# Mutating a minibinder against a DUF4166 domain-containing protein

The surface this binder covers has a helical stretch, where arginines stand among leucines and alanines, and a group of loops and short strand segments rich in isoleucine, proline and glycine. It belongs to the target, a DUF4166 domain-containing protein from Rhodanobacteraceae. The binder is a helical minibinder of 63 residues. All structures and outcomes here come from a structural model, so they are likely but untested predictions.

Target sequence: MRASGPQPERADDSGGTRSAPPLWPRLLDPAALAALPPRVRRLHCDARPCRHAGTVTVERGSGRAARLAAALLRLPPAGTHALQVEIAAEAHGERWSRRFGAVPLASRLAVRDGRLIERIGIATLGFRLTAAADGLRWQAESLSIGGIALPRRGFDVAAFEYERAGRYRFEVTVRVAPFGLLIAYAGSLDVD

Starting binder: PSEFARFFSRLARRLNGDGEFQSRFLRRVRRAFSEDGDDPGYERFARLFRRDPAAALAALLQS

In silico complex, binder last:
């Protein structure tokens, strides 16, 4: 693969598909990447495409508004599922194709103004990332649904990726005021 | 206060501008009320939605 830059270097444009620079080095400097637990770093920095299998346990909010939002966003049901994750490079980032049992949940990741942008169906989130020895934390700074921004105090979306007992693990929580929890899920993947 | 008013107004405008999206949305809302055994609640929501969609959407979050 090849990357382009300001230099007129050439090069291998003989009809092959060009790929964007890797997503994660554009979001985290080398020291931050090196600080991550090994399996977290591998998941984000290994060659694409890649596939990983694991398990996930999902909790859902029970209120009427939360159930409606989950249906519109096609979120996975509560319970424990087999989890499959496929990650592929795209021209402007990555596509993460998750399957919670039989239920697909795909997102596209990109960089805008130094922030991670995640698009899932009609939702778009902007995240601040914090990398440390204990893992990678995501904290949403923006959320829009159907192109309509929610106020900053109207949501709390966070993720934490870490390593424990030799396995890559993750936790995600999505809360939207005033109805509270929309979805939370946690699990592991075989990242070796 | 009104920090969500803009969001609900824009969502209401989107629903009014796309009849297929509105129909799917309203069917899902009806289903959610029906699952709770609250058909009268849906009828109140629907009446308010016709008159003031943004207010109806705001009230839905309280249910």
């Amino acid at each position: 693969m090849r990357a382009s830059g300001p230099q007129p270097e050439r090069a291998d444009d003989s009809g092959g598909t060009r790929s964007a620079p890797p997503l994660w080095p554009r979001l985290l400097d080398p020291a931050a990447l090196a600080a991550l637990p090994p399996r977290v770093r591998r998941l984000h920095c290994d060659a694409r495409p890649c596939r990983h299998a694991g398990t996930v346990t999902v909790e859902r909010g029970s209120g009427r508004a939360a159930r409606l939002a989950a249906a519109l966003l096609r979120l996975p049901p509560a319970g424990t599922h087999a989890l499959q994750v496929e990650i592929a490079a795209e021209a402007h980032g990555e596509r993460w194709s998750r399957r919670f049992g039989a239920v697909p949940l795909a997102s596209r990741l990109a960089v805008r103004d130094g922030r991670l942008i995640e698009r899932i169906g009609i939702a778009t989130l902007g995240f601040r990332l914090t990398a440390a020895a204990d893992g990678l934390r995501w904290q949403a700074e923006s959320l829009s649904i159907g192109g309509i921004a929610l106020p900053r105090r109207g949501f709390d979306v966070a993720a934490f990726e870490y390593e424990r007992a030799g396995r890559y693990r993750f936790e995600v929580t999505v809360r939207v005021a005033p109805f509270g929890l929309l979805i939370a899920y946690a699990g592991s993947l075989d990242v070796d | 206060p009104s920090e969500f008013a803009r969001f609900f107004s824009r969502l209401a405008r989107r629903l009014n501008g796309d009849g297929e999206f509105q129909s799917r949305f309203l069917r899902r809302v009806r289903r959610a009320f029906s699952e709770d055994g609250d058909d009268p609640g849906y009828e109140r929501f629907a009446r308010l939605f016709r008159r003031d969609p943004a207010a109806a959407l705001a009230a839905l979050l309280q249910s």

At the start, the binder's first helix lies along the target loop around Ile148 and Pro151, while its second helix meets the target's helical stretch from Arg64 to Leu72. Each round makes one mutation in the template, meaning the best design so far, and is compared with it.

## Round 1: Asp38 to Glu

What happens when this acidic residue in a binder loop grows by one carbon? Predicted affinity falls. Asp38 forms a salt bridge with the target's Arg64, whereas the Glu variant cannot be placed on the target with confidence. The charge is unchanged, so side-chain length may matter, but the uncertain structure leaves the cause open. The starting design remains the template.

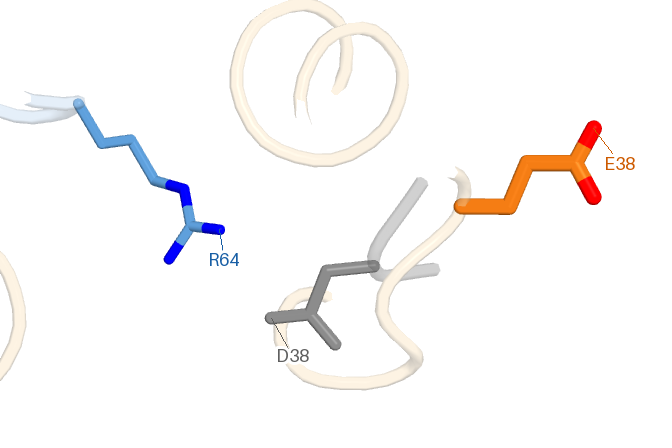
Asp38 to Glu near target Arg64, with the variant laid onto the template's pose; the old side chain is gray, the new one orange and target residues blue. In every panel, a dashed line is a polar contact in that particular model; a bond that most other predictions lack is treated as absent in the text.

## Round 2: Leu61 to Pro

How does proline fare in the loop at the binder's C-terminal end? The variant is predicted to bind much better. Leu61 rests against the target's Pro178 and Phe179; proline keeps both and also reaches Ala65. Its ring restricts the backbone and may hold the tail in a shape that fits this nonpolar patch. Binder Arg28 also ceases to sit near the like-charged target Arg74, which could help. Pro61 joins the template.

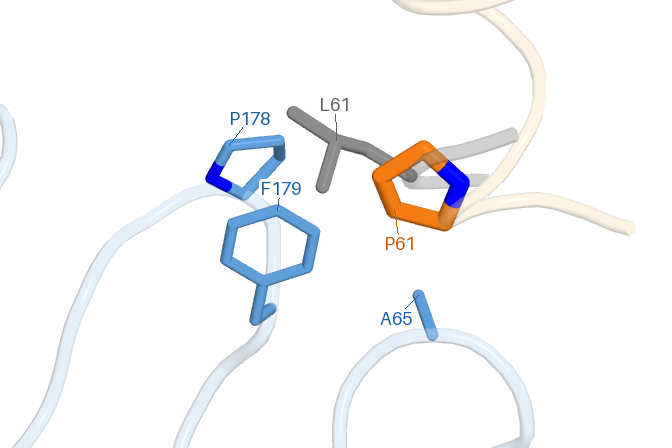
Leu61 to Pro, with target Ala65, Pro178 and Phe179.

## Round 3: Asp36 to Glu

Does a longer acid make a difference in the binder's second helix? Predicted affinity stays about the same. Asp36 forms salt bridges with target Arg64 and Arg67, and Glu keeps only the latter. The binder shifts: its Phe7 gains target Ile145 and Ala149, and Leu11 gains Ile148, while Phe25 and Val29 leave Leu68 and Glu35 loses its bridge to Arg67. Gains and losses plausibly cancel, and the template keeps Asp36.

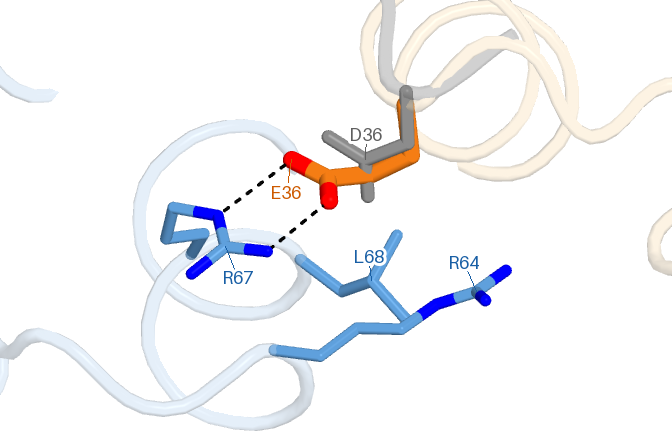
Asp36 to Glu, with target Arg64, Arg67 and Leu68 and the old binder laid onto the new pose.

## Round 4: Phe8 to Leu

Can leucine stand in for this aromatic residue of the first helix? Predicted affinity decreases sharply. Phe8 lies against target Pro178, but Leu makes no lasting contact with the target. Aromatic rings stack well on proline, and leucine probably lacks the reach and flat face to do likewise. Binder Arg28 also touches Ala71 and is again close to Arg74. Phe8 stays.

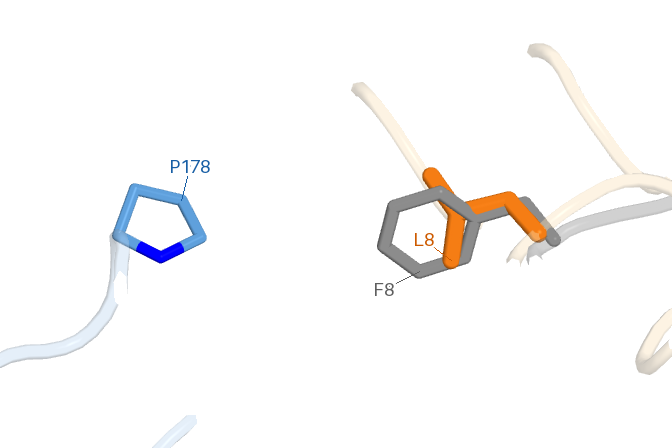
Phe8 to Leu, with target Pro178.

## Round 5: Asp36 to Leu

What if position 36 carries a nonpolar side chain? Predicted affinity rises. Leu gives up the salt bridges and instead lies against target Arg64, Arg67 and Leu68. The binder shifts much as in round 3, with Phe7 and Leu11 gaining the same contacts and Phe25 and Val29 leaving Leu68; here Phe33 also leaves Arg64.

Since Glu brings a similar shift without benefit, the gain probably comes from leucine itself. Arginine has a hydrocarbon stem beneath its charged tip, and these stems can form a greasy surface together with Leu68. The template now carries Leu36 and Pro61.

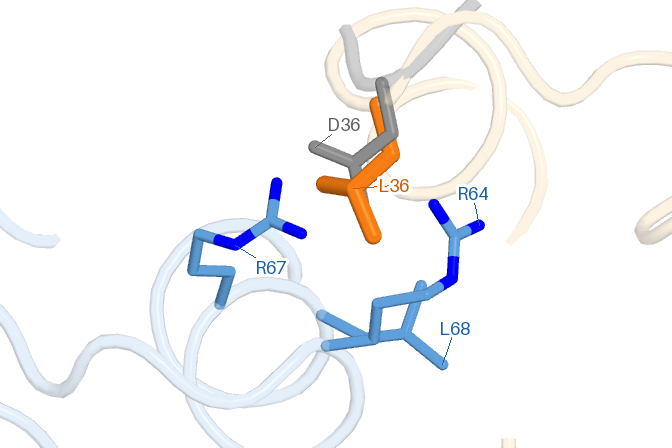
Asp36 to Leu, with target Arg64, Arg67 and Leu68 and the old binder laid onto the new pose.

## Round 6: Phe4 to Asn

How does a small polar residue do near the start of the first helix? The variant is predicted to bind worse. Phe4 spans target Pro151, Gly154, Ala177 and Pro178, whereas Asn only grazes Pro151. Binder Leu60 also loses target Phe179. A short amide seems unable to cover this nonpolar patch between loops, and Phe4 is retained.

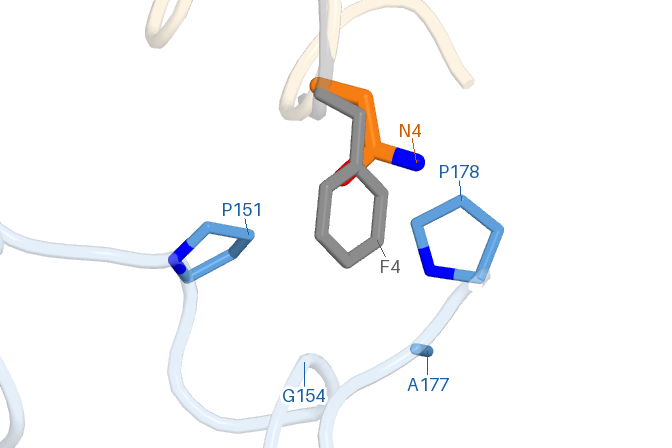
Phe4 to Asn, with target Pro151, Gly154, Ala177 and Pro178.

## Round 7: Arg14 to Phe

What follows when an aromatic ring replaces this arginine of the first helix? Predicted affinity drops steeply. Arg14 donates a hydrogen bond to the backbone of target Gly146 and leans on Ile148. Phe touches both but cannot make that bond, which likely helps position the helix. Binder Phe21, Arg28 and Leu60 also lose Gly146, Ile122 and Phe179, respectively, and a new backbone hydrogen bond between binder Ser63 and target Arg64 does not compensate. The template keeps Arg14.

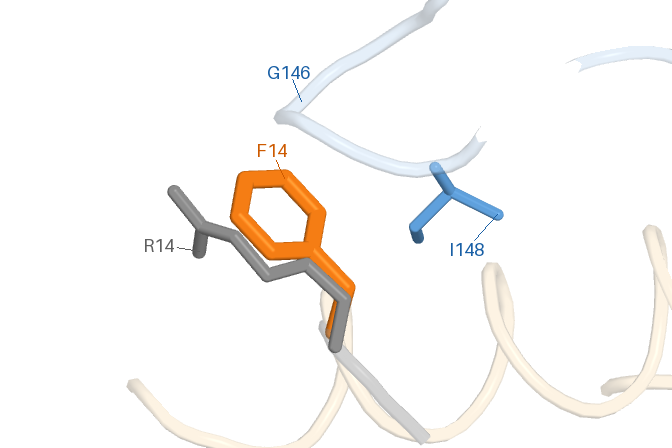
Arg14 to Phe, with target Gly146 and Ile148.

## Round 8: Phe4 to Glu

What does a negative charge do at position 4? Predicted affinity decreases. Glu only brushes target Ala177 and Pro178, giving up the ring's contacts with Pro151 and Gly154, and binder Leu60 again leaves Phe179. Neighboring Glu3 gains a salt bridge with target Arg153, apparently too little to offset the lost nonpolar cover. The mutation is set aside.

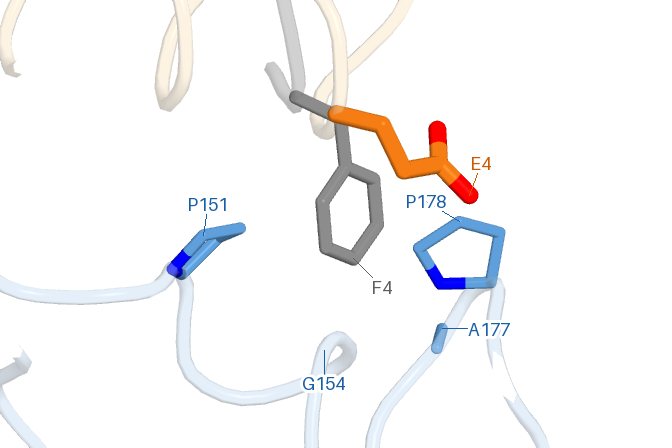
Phe4 to Glu, with target Pro151, Gly154, Ala177 and Pro178.

## Round 9: Leu11 to Gln

Can a polar residue of similar size replace this leucine in the first helix? The variant is predicted to bind far worse. Leu11 sits against target Ile148, but with Gln the model finds no reliable placement for the binder. An amide may be costly to bury beside isoleucine, though there are no dependable new contacts to confirm this. Leu11 remains.

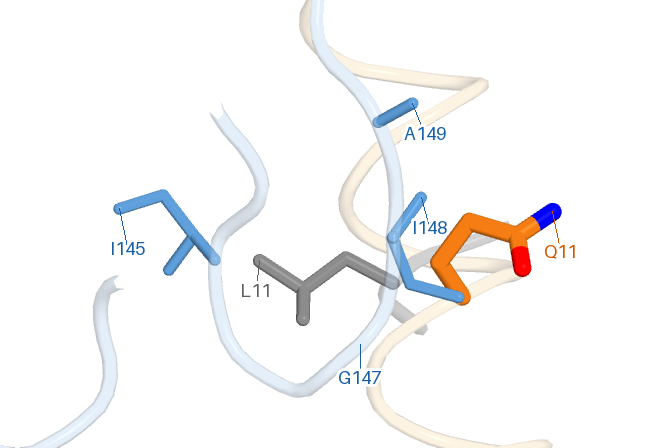
Leu11 to Gln, with target Ile145, Gly147, Ile148 and Ala149 and the variant laid onto the template's pose.

## Round 10: Phe7 to Trp

How does a larger ring fare at position 7 of the first helix? Predicted affinity falls. Phe7 nestles against target Ile145, Ile148, Ala149 and Leu150. Trp loses Ala149, keeps the rest and adds a hydrogen bond to the backbone of Ile148. The contacts alone do not explain the decline; the bulkier ring may fit the loop less well. Phe7 is kept.

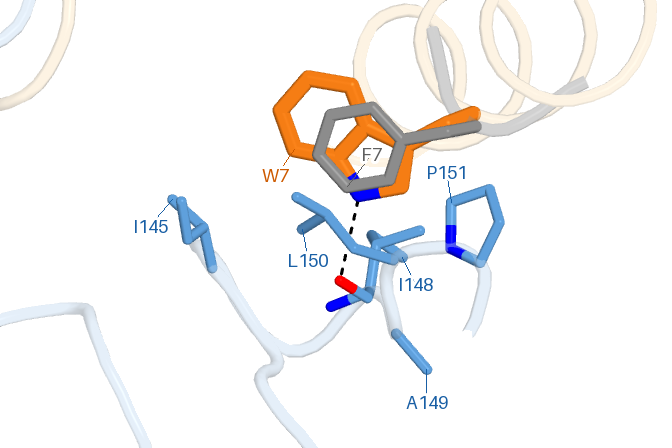
Phe7 to Trp, with target Ile145, Ile148, Ala149, Leu150 and Pro151.

## Round 11: Phe7 to Ile

And what about a branched aliphatic residue at the same position? Here predicted affinity falls a long way. Ile retains target Ile148 and Leu150 but misses Ile145 and Ala149. Binder Arg14 also loses its packing against Ile148, and Leu60 leaves Phe179. Taken with Trp, this suggests the site favors phenylalanine's size and shape over hydrophobicity in general. The template is unchanged.

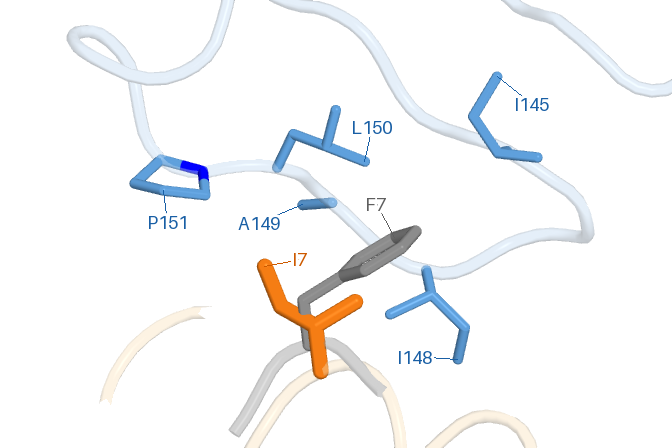
Phe7 to Ile, with target Ile145, Ile148, Ala149, Leu150 and Pro151.

## Round 12: Phe33 to Ala

What comes of trimming this second-helix residue to a methyl group? The result is a large decrease in predicted affinity. Phe33 presses against target Leu68, while Ala has no consistent contact with the target. Losing the ring probably uncovers part of that leucine and may loosen the binder's own core. Phe33 stays in the template.

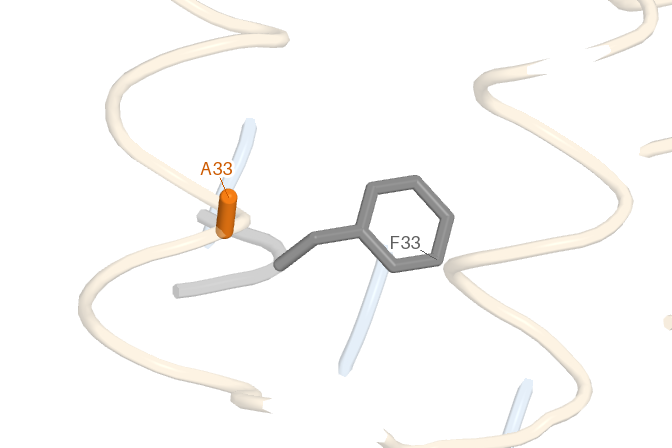
Phe33 to Ala, with the old binder laid onto the new pose.

## Round 13: Phe25 to Val

Can valine take this place earlier in the second helix? The variant is predicted to bind much worse. Phe25 only lightly meets target Leu72 and Ile122, and Val keeps no stable contact. Beyond that small loss, binder Phe21 leaves Gly146, and Arg28 comes away from Arg74 and Ile122. The ring may therefore brace its neighbors, and valine is also less suited to helices. Phe25 is retained.

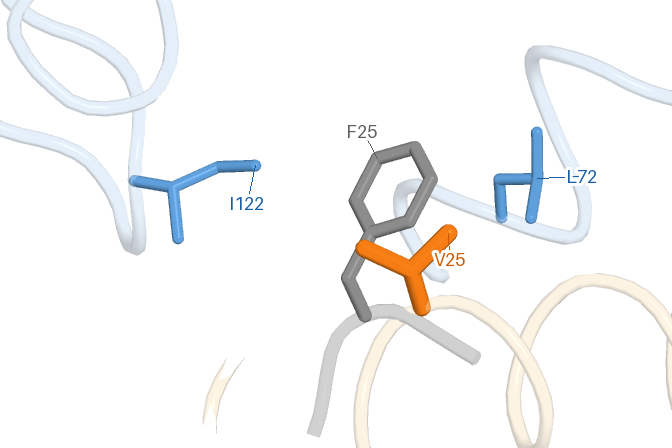
Phe25 to Val, with target Leu72 and Ile122.

## Round 14: Glu3 to Ile

What does a nonpolar residue do near the binder's N-terminus? Predicted affinity hardly changes. Glu3 touches target Pro151; Ile keeps that contact and adds Arg153, while binder Leu60 loses Phe179. The position probably lies at the exposed rim of the interface, where either side chain can fit. Glu3 remains.

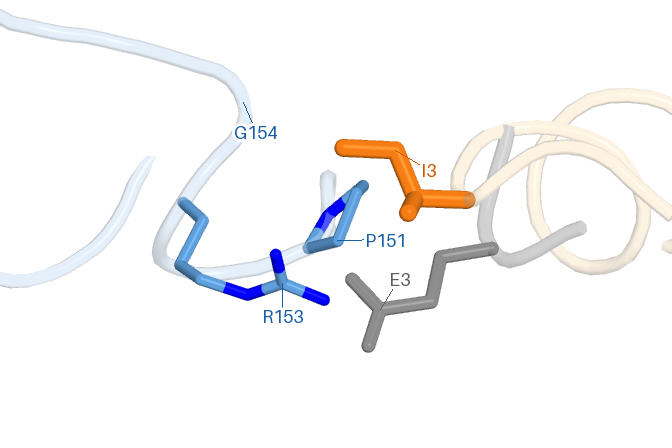
Glu3 to Ile, with target Pro151, Arg153 and Gly154.

## Round 15: Leu11 to Ala

How does a small nonpolar residue do at position 11? Predicted affinity decreases. Ala scarcely reaches target Ile148, which Leu contacts well. Binder Arg14 also loses its packing there, Phe21 leaves Gly146, and Arg28 leaves Ile122. Leucine's bulk seems to help seat this region, so the template keeps it.

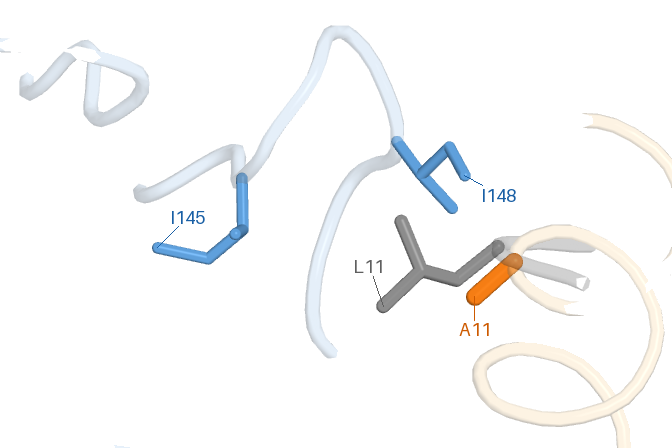
Leu11 to Ala, with target Ile145 and Ile148.

## Round 16: Phe4 to Arg

What does a long, positively charged side chain do at position 4? The variant is predicted to bind far worse. Of the target patch that Phe4 covers, Arg only skims Pro178, and binder Leu60 again loses Phe179. Like Asn and Glu, it seems a poor substitute for a flat nonpolar ring. Repulsion from nearby target Arg153 might explain the greater loss, but the contacts do not show it. Phe4 stays.

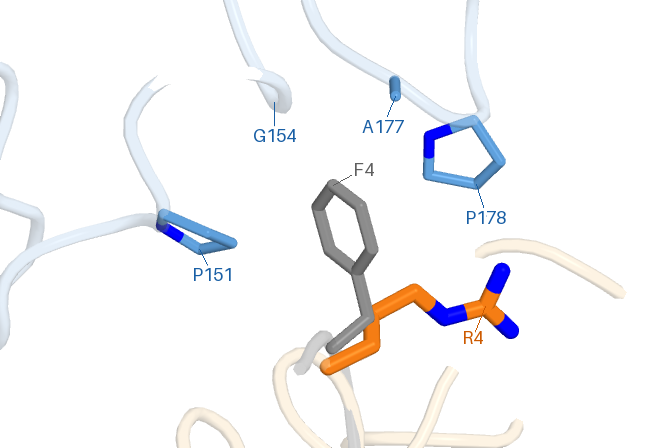
Phe4 to Arg, with target Pro151, Gly154, Ala177 and Pro178.

## Round 17: Leu11 to Thr

Does threonine suit position 11? Predicted affinity falls sharply. Thr makes only faint contact with target Ile148, and binder Phe21, Arg28 and Leu60 lose Gly146, Ile122 and Phe179, respectively. Both Thr and Gln cost more than Ala, suggesting that a polar group here does more harm than a simple loss of bulk. Leu11 is kept.

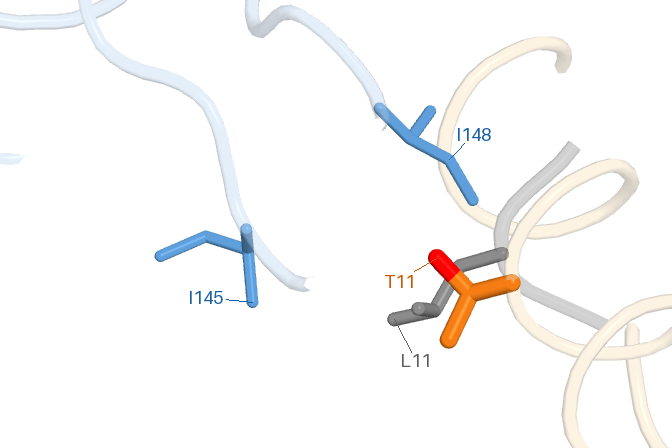
Leu11 to Thr, with target Ile145 and Ile148.

## Round 18: Ser63 to Leu

What happens when the binder's C-terminal residue becomes nonpolar? Predicted affinity increases. Ser63 merely brushes target Arg64, Ala65 and Leu68, whereas Leu settles against them all. The larger side chain likely buries more of the greasy helical surface that binder Leu36 also uses. Leu63 enters the template.

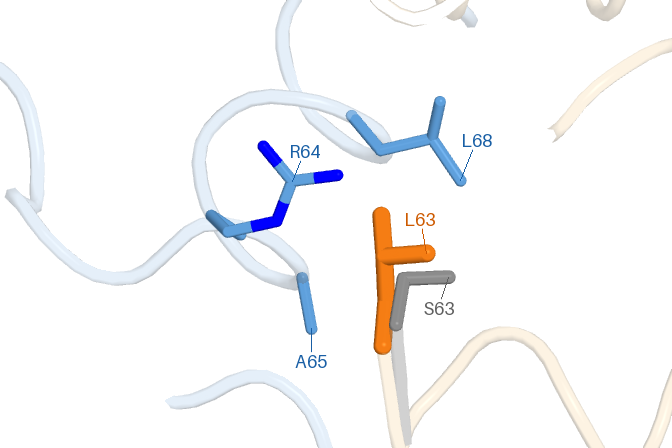
Ser63 to Leu, with target Arg64, Ala65 and Leu68.

## What this target wants from a binder

The best design carries Asp36 to Leu, Leu61 to Pro and Ser63 to Leu. It is predicted to bind far better than the starting design, and its interface is modelled with confidence.

Final binder: PSEFARFFSRLARRLNGDGEFQSRFLRRVRRAFSELGDDPGYERFARLFRRDPAAALAALPQL

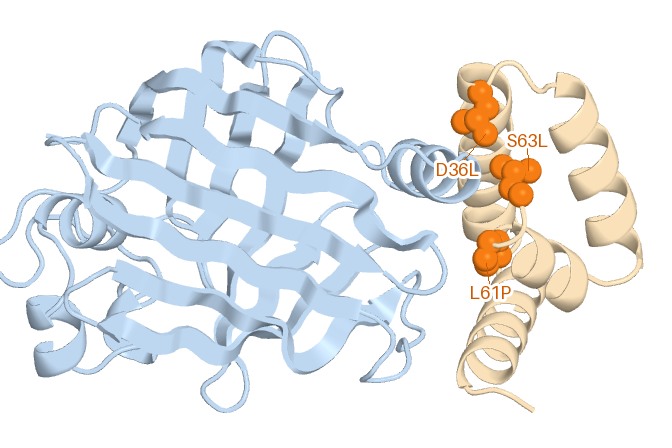
The final complex, with the target pale blue, the binder pale orange and the side chains that differ from the start as orange spheres.

Against the target's loops, the predictions favor closely fitted nonpolar side chains on the binder's first helix: Phe4 over Pro151 and Pro178, Phe7 along Ile145 to Leu150, and Leu11 on Ile148. They also favor keeping Phe8 aromatic and keeping Arg14 for its hydrogen bond to the Gly146 backbone. Position 3 accepts either Glu or Ile.

Against the target's helical stretch, they favor hydrophobic cover despite its arginines. Binder Phe33, Leu36 and Leu63 gather around Leu68, Phe25 meets Leu72, and Pro61 rests on nearby Pro178 and Phe179. The short acid Asp38 keeps a salt bridge with target Arg64.

The predictions argue against polar or charged residues at binder position 4, small or polar ones at 11, and smaller side chains at 8, 25 and 33. They also disfavor replacing Phe7 with Trp or Ile, giving up the hydrogen bond at 14, and lengthening the acid at 38.